# Tuning a minibinder against a bacterial DUF86 protein

The starting design is an 89-residue minibinder that lays its first and third helices against a mostly helical face of a bacterial DUF86 domain-containing protein. Nothing here was measured: structures and outcomes alike come from prediction.

Target sequence: MVDKEKIRSKIQFIQANILKLQQLKERPQEEFLRDFRNVEAAKHLLQVSIEAMLDIANHIIARNRWTTPATSADSFKILAEKGFFSPEELETFLKMIRFRNRIVPIYQAIDDKEIYHILQRSLDDFRVFMKRIILQLF

Starting binder: SEDLEELIKIVEAMLSVLEQEVEEFNKDNEEAKEHVKLAKKALKLTKKAFKKGKYKKAKKLAKLIVEFAGFGEMGPEEFWEEVQKVVGQ

Co-folded model of the target and the binder:
């Protein structure tokens, strides 16, 4: 049985992070790039929000006793197979995992301008994920 | 109805975040303000149905709010029309 309170808690965590990311998104690009704290805050908030998406997916999979995913990508593919996501939505969420892998530490360099561009385009992707989880589980 | 209570809590939190977002970043946007107003009216109807034990109705209303609250393509006229259909069931 999926723990709906745990799902709610993780969704609320992502929602709070989106508000903070929205504040960063509203800054002009030059202002954003001038202060490394903006870039590092955006990286961190994006990373932990994607990790919360994975936590949600893994919880659902484990509680339904579906096949244990071997990779983070497998977690989202399994949910798509179970009807949570369209193929287009799945592709978006898989891109988010690849992005997270690029910002997790010292062997990957990601351009600060690229962080800013991702910030401008990606917040709705978190909202779509949360909507699909809510509508499928409730 | 414990799952429905969690759904209602999720929707309530979603609207609180949406309202804060509009107030902080879109305070001059009357369309965004109306969006929040309609969603909050529907939440009030959801809670009313829940208190009356009309759980199927409350669930349908809560899910409509999830579709509407900035996460989908449903416009305010379509949203309110759907809300009225559920209320009249």
């Amino acid at each position: 049985m999926v723990d709906k309170e745990k799902i709610r808690s993780k969704i609320q965590f992502i929602q709070a992070n989106i508000l903070k990311l929205q504040q960063l998104k509203e800054r002009p690009q030059e202002e954003f790039l001038r202060d490394f704290r903006n870039v590092e805050a955006a990286k961190h908030l994006l990373q932990v929000s994607i990790e919360a998406m994975l936590d949600i997916a893994n919880h659902i999979i484990a509680r339904n006793r579906w096949t244990t995913p071997a990779t983070s990508a497998d977690s989202f593919k399994i949910l798509a197979e179970k009807g949570f996501f369209s193929p287009e939505e799945l592709e978006t969420f898989l891109k988010m995992i690849r992005f997270r892998n690029r910002i997790v530490p010292i062997y990957q360099a990601i351009d600060d301008k690229e962080i800013y561009h991702i910030l401008q385009r990606s917040l709705d992707d978190f909202r779509v994920f949360m909507k699909r989880i809510i509508l499928q589980l409730f | 109805s414990e799952d429905l209570e969690e759904l209602i809590k999720i929707v309530e939190a979603m609207l609180s975040v949406l309202e804060q977002e509009v107030e902080e970043f879109n305070k001059d946007n009357e369309e965004a303000k109306e969006h929040v107003k309609l969603a909050k009216k529907a939440l009030k109807l959801t809670k009313k149905a829940f208190k009356k034990g009309k759980y199927k109705k409350a669930k349908k209303l809560a899910k409509l709010i999830v579709e509407f609250a900035g996460f989908g393509e449903m416009g305010p006229e379509e949203f309110w029309e759907e809300v009225q259909k559920v209320v009249g069931q």

Binder helix 1 runs from the target's Lys4 and Arg8, past Gln15 and Leu19, to Glu26. Helix 3 covers the target's Lys131, Ile134, Leu135 and terminal Phe138. Each step mutates the parent, the best binder so far, and only an improvement replaces it.

## 1. I10T + E24A

Logged I10T + E24A, and predicted affinity worsens. In helix 1, binder Ile10 packs against target Arg8, Ile134 and Phe138. Threonine picks up target Ile11 but loses Phe138, so a smaller, polar side chain may suit this greasy pocket poorly. Binder Glu24 only grazes target Gln23, though its share cannot be separated.

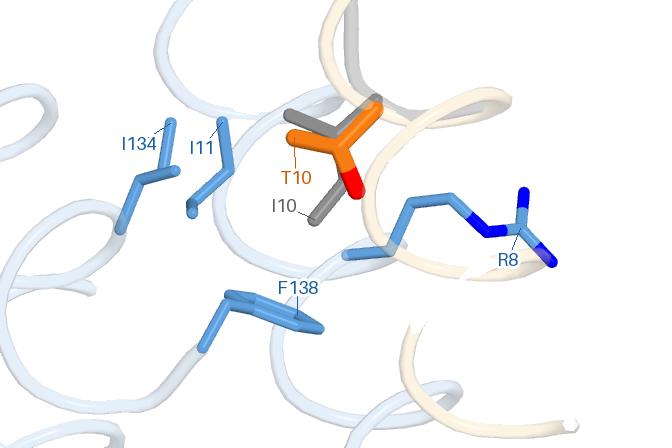
I10T, with the old side chain in gray, the new one in orange, and target Arg8, Ile11, Ile134 and Phe138 in blue. The close-ups each come from a single predicted structure, whose polar contacts are dashed; a bond that most other predictions lack is treated as absent in the text.

## 2. E6Y + E21S + F25Q

The E6Y + E21S + F25Q change seems to hurt predicted binding badly. Helix 1 loses two salt bridges, from binder Glu6 to target Arg8 and from binder Glu21 to target Arg127. Gln25 also misses target Gln23, which the phenylalanine reached. Any of these losses could contribute.

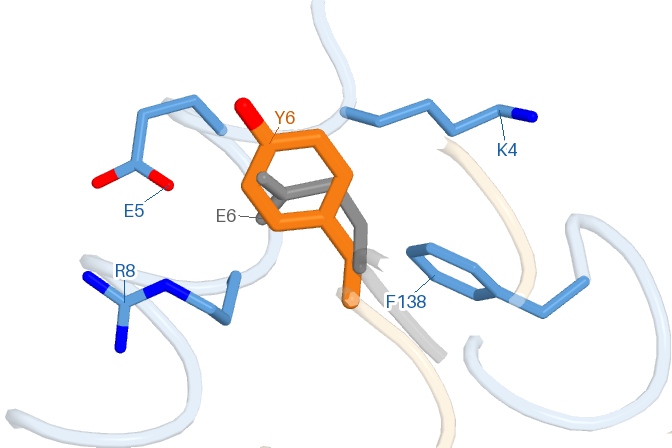
E6Y beside target Lys4, Glu5, Arg8 and Phe138.

## 3. V17S + E21T + F25N

The verdict on V17S + E21T + F25N is sharply reduced binding in the model. Binder Ser17 loses target Gln15, Thr21 cannot form the salt bridge to target Arg127, and Asn25 keeps only target Glu26. Small polar residues probably leave this end of helix 1 underpacked.

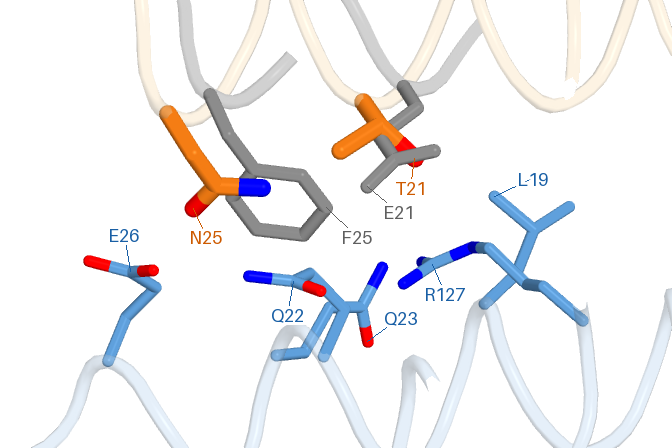
F25N and E21T with target Leu19, Gln22, Gln23, Glu26 and Arg127.

## 4. D3E + I10L + F25I

D3E + I10L + F25I seems to diminish predicted affinity. Binder Glu3 retains the salt bridge to target Lys4, Leu10 keeps its partners and adds target Ile11, and Ile25 meets the same residues as before. The contacts do not explain the drop.

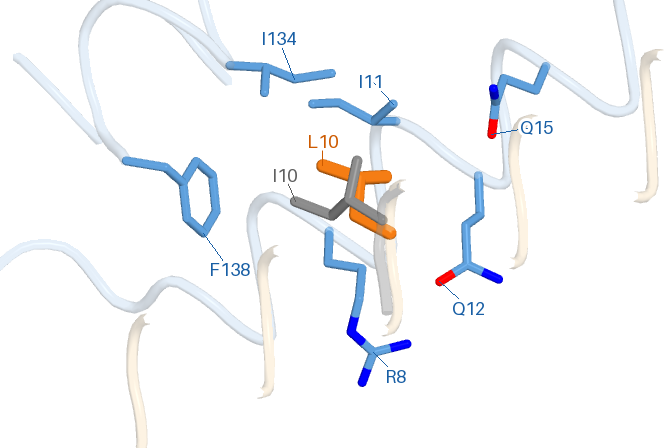
I10L among target Arg8, Ile11, Ile134 and Phe138.

## 5. D3E + E24Y + K63M

Honestly, the D3E + E24Y + K63M mutant looks like a big step backward in the prediction. In helix 3, binder Lys63 packs on target Leu135 and Phe138 and hydrogen-bonds to the Phe138 backbone. Methionine keeps the packing and adds target Ile134, but cannot donate that bond, a possible cause. Binder Glu3 holds its salt bridge, while Tyr24 finds no lasting partner.

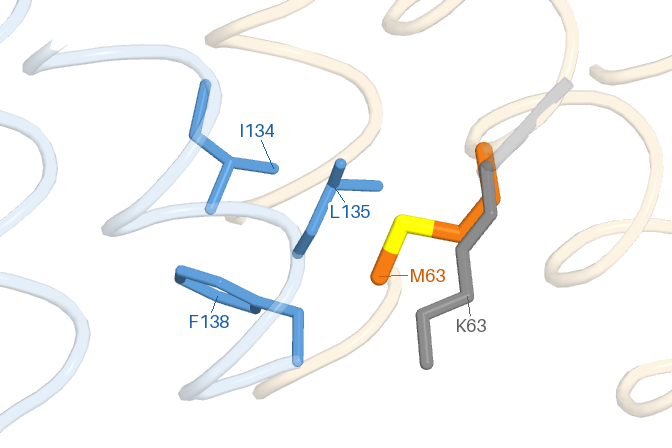
K63M next to target Ile134, Leu135 and Phe138.

## 6. Q20N

Logged Q20N, and modelled affinity falls. Both side chains at this helix 1 position rest on target Leu19. Asparagine is one methylene shorter and less comfortable in a helix, either of which might account for the cost.

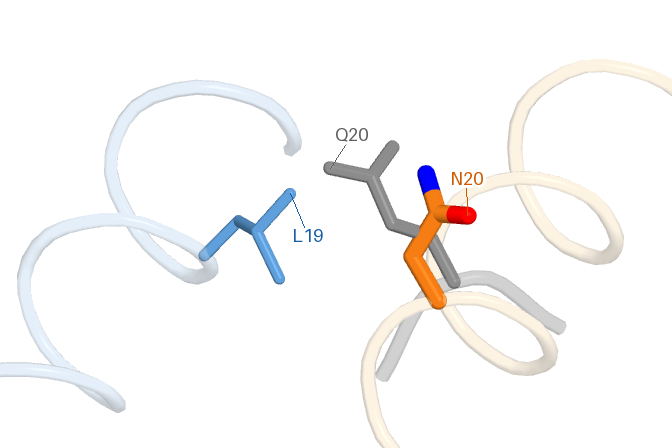
Q20N beside target Leu19.

## 7. L7M + F25G + E67Q

The L7M + F25G + E67Q change is predicted to hurt a lot. Binder Met7 still meets target Phe138, but glycine gives up nearly all of Phe25's packing on target Gln22, Gln23 and Glu26, and may loosen the helix. Binder Gln67 hardly reaches target Leu135. New salt bridges from binder Glu73 to target Lys131 and Arg132 fail to compensate.

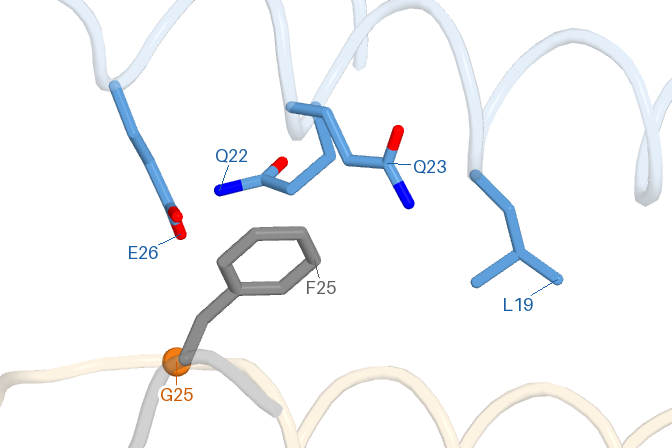
F25G with target Leu19, Gln22, Gln23 and Glu26.

## 8. L7P

The verdict on L7P is essentially unchanged predicted binding. Proline keeps target Phe138 and adds target Lys4 and Leu137, while the binder loses Asp3's salt bridge, Lys63's hydrogen bond and Ile10's contact with target Phe138. Gains and losses may cancel, so none of these contacts looks indispensable. The parent stays.

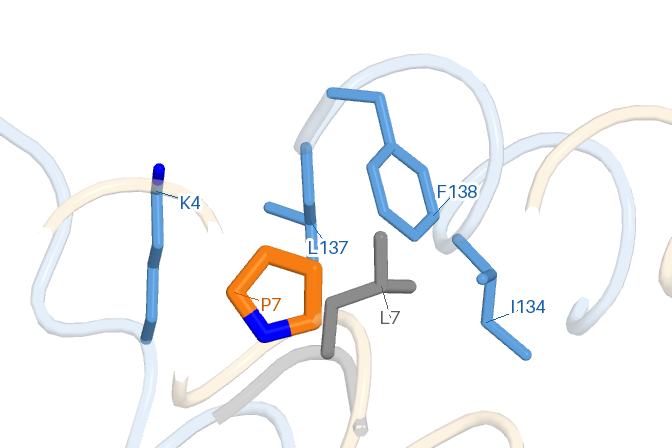
L7P near target Lys4, Ile134, Leu137 and Phe138.

## 9. M14I + G70L

M14I + G70L seems to enhance predicted affinity. At the end of helix 3, binder Gly70 has no stable contact, whereas leucine lies against target Arg127, Met130 and Lys131. Methionine and the aliphatic stems of arginine and lysine make a reasonable hydrophobic seat. In helix 1, Ile14 firms up a faint contact with target Gln15. Either mutation could be responsible, and both enter the parent.

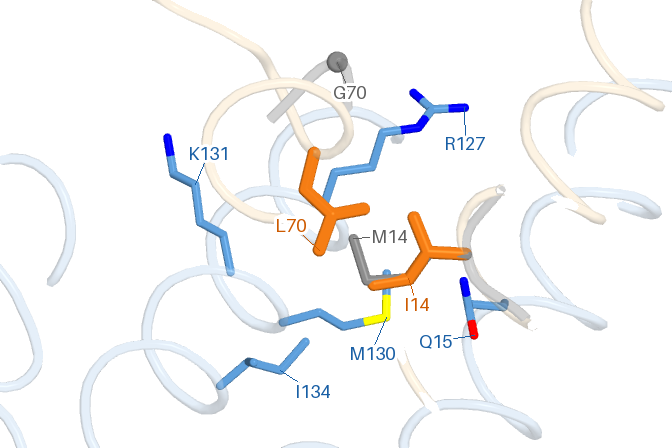
G70L and M14I, with the old binder overlaid on the new pose, beside target Gln15, Arg127, Met130, Lys131 and Ile134.

## 10. V17F

Honestly, the V17F mutant looks like an improvement in the model. In this parent, binder Val17 touches only target Gln15. Phenylalanine spreads across target Gln12, Gln15, Ala16 and Leu19, probably covering surface that valine is too short to reach. This lone mutation earns the credit and carries forward.

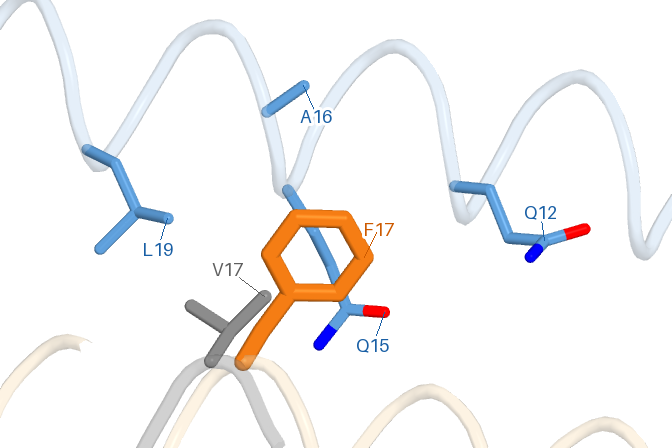
V17F against target Gln12, Gln15, Ala16 and Leu19.

## 11. L7T + I10L + L70E

Logged L7T + I10L + L70E, and computed affinity worsens. Binder Thr7 gains a hydrogen bond to target Lys4, but Leu10 loses target Phe138, and the salt bridge from binder Glu6 disappears. Glu70 loses target Met130 without forming a salt bridge, suggesting that this seat favors hydrophobic packing despite its basic neighbors.

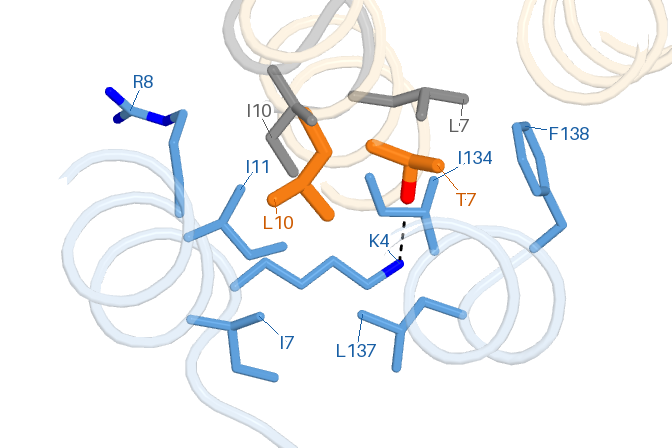
I10L and L7T with target Lys4, Arg8, Ile134 and Phe138.

## 12. M74L

The M74L change seems to do little to predicted binding. Neither side chain at this binder loop position makes lasting contact with the target, which fits the result. Met74 stays.

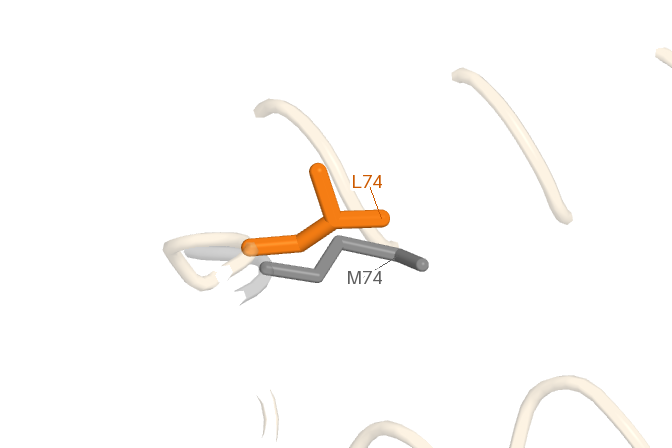
M74L, with no target residue close enough to draw.

## 13. A13I + E23R + F71G

The verdict on A13I + E23R + F71G is improved predicted binding. Binder Ile13 extends alanine's contact with target Gln12 to Arg8, adding packing along helix 1. Binder position 23 stays off the interface. In the loop, Gly71 sheds the ring's contacts with target Asp124 and Val128 but keeps the backbone hydrogen bond to target Lys131. No mutation is isolated, and all three join the parent.

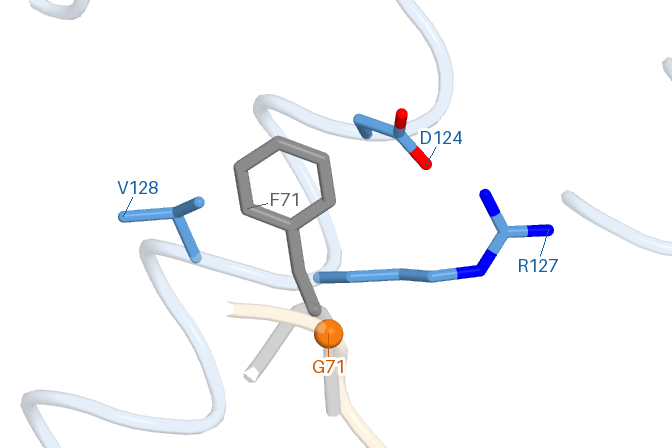
F71G beside target Asp124, Arg127 and Val128.

## 14. E6Y + F25N + L70F

E6Y + F25N + L70F seems to diminish modelled affinity. Binder Tyr6 loses the salt bridge to target Arg8, and Asn25 loses target Leu19, which Phe25 reaches in this parent. Phe70 keeps leucine's partners and adds target Gln15, so the helix 1 losses are the more visible suspects.

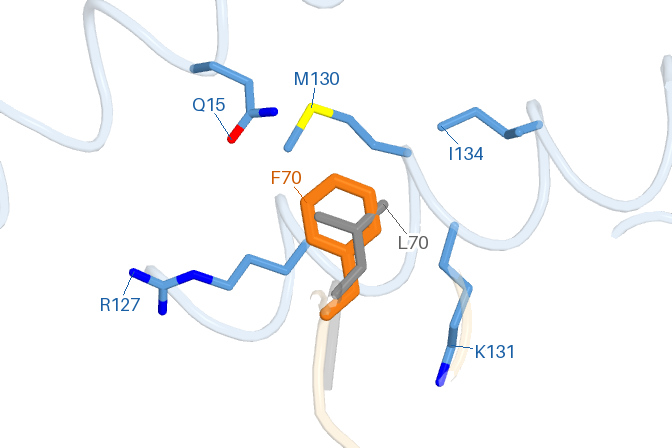
L70F among target Gln15, Arg127, Met130, Lys131 and Ile134.

## 15. E6N + F17Q

Honestly, the E6N + F17Q mutant looks like a step backward for predicted binding. Binder Asn6 trades the salt bridge with target Arg8 for a hydrogen bond. Gln17 retains only target Gln15, giving up Gln12, Ala16 and Leu19. Losing that broad ring coverage plausibly contributes.

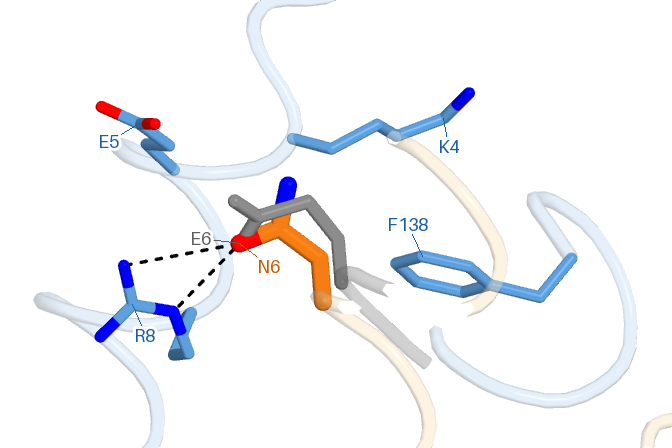
E6N near target Lys4, Glu5, Arg8 and Phe138.

## 16. F17H + Q20K

Logged F17H + Q20K, and predicted affinity is roughly maintained. Binder His17 loses target Gln12 and Ala16 but still spans Gln15 and Leu19, so a smaller ring may suffice. Lys20 rests on target Leu19 as glutamine does, perhaps because both have long stems. Neither is kept.

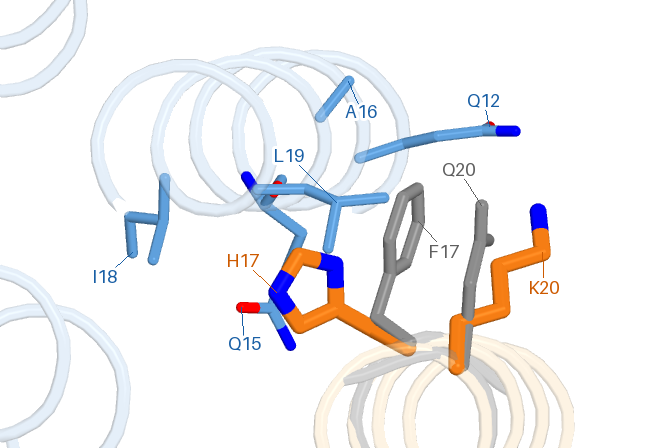
F17H and Q20K with target Gln12, Gln15, Ala16 and Leu19.

## 17. E6L + I14V + K59R

The E6L + I14V + K59R change seems to make little difference to computed binding. Binder Leu6 packs on target Arg8 in place of the salt bridge, a possible even trade. Binder position 14 makes only faint contact either way, and Arg59 in helix 3 loses lysine's hydrogen bond to the target's Phe138 backbone. The parent stands.

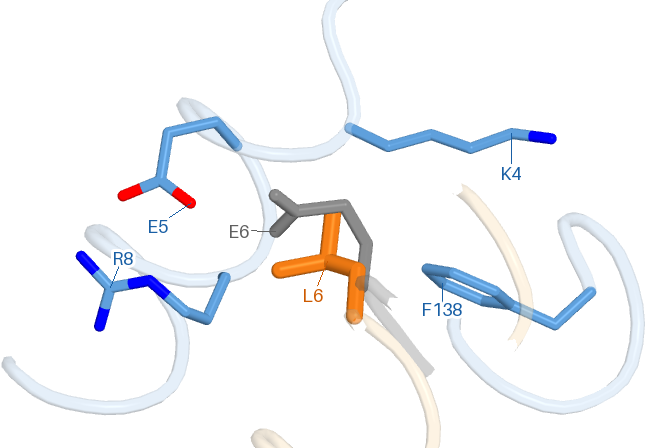
E6L beside target Lys4, Glu5, Arg8 and Phe138.

## What the predictions favor

The best design comes from step 13 and carries A13I + M14I + V17F + E23R + G70L + F71G. It is predicted to bind far better than the start, with a confidently modelled interface.

Final binder: SEDLEELIKIVEIILSFLEQEVREFNKDNEEAKEHVKLAKKALKLTKKAFKKGKYKKAKKLAKLIVEFALGGEMGPEEFWEEVQKVVGQ

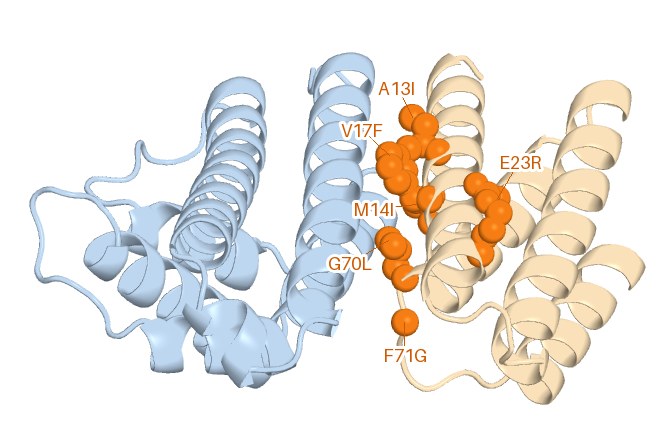
The final complex, with the target in pale blue, the binder in pale orange, and side chains that differ from the start as orange spheres.

The predictions favor broad packing along both binder helices. The clearest gain is an aromatic ring at position 17, covering the target from Gln12 to Leu19. Leu70 against target Met130 and Ile13 against target Arg8 and Gln12 also look useful, though both arrive with other mutations. Position 20 seems to need a long side chain over target Leu19.

Keep binder Ile10 by target Ile134 and Phe138, Phe25 over target Gln22 to Glu26, Glu21 paired with target Arg127, and Lys63 by target Phe138. Every variant replacing one of these fares worse, although always alongside other changes. Binder positions 7 and 74 look more forgiving, and packing may substitute for the salt bridge at position 6.

The designs predicted to bind less well suggest avoiding small polar residues at binder positions 10, 17 and 25, glycine at 25, asparagine at 20, and an acid at 70.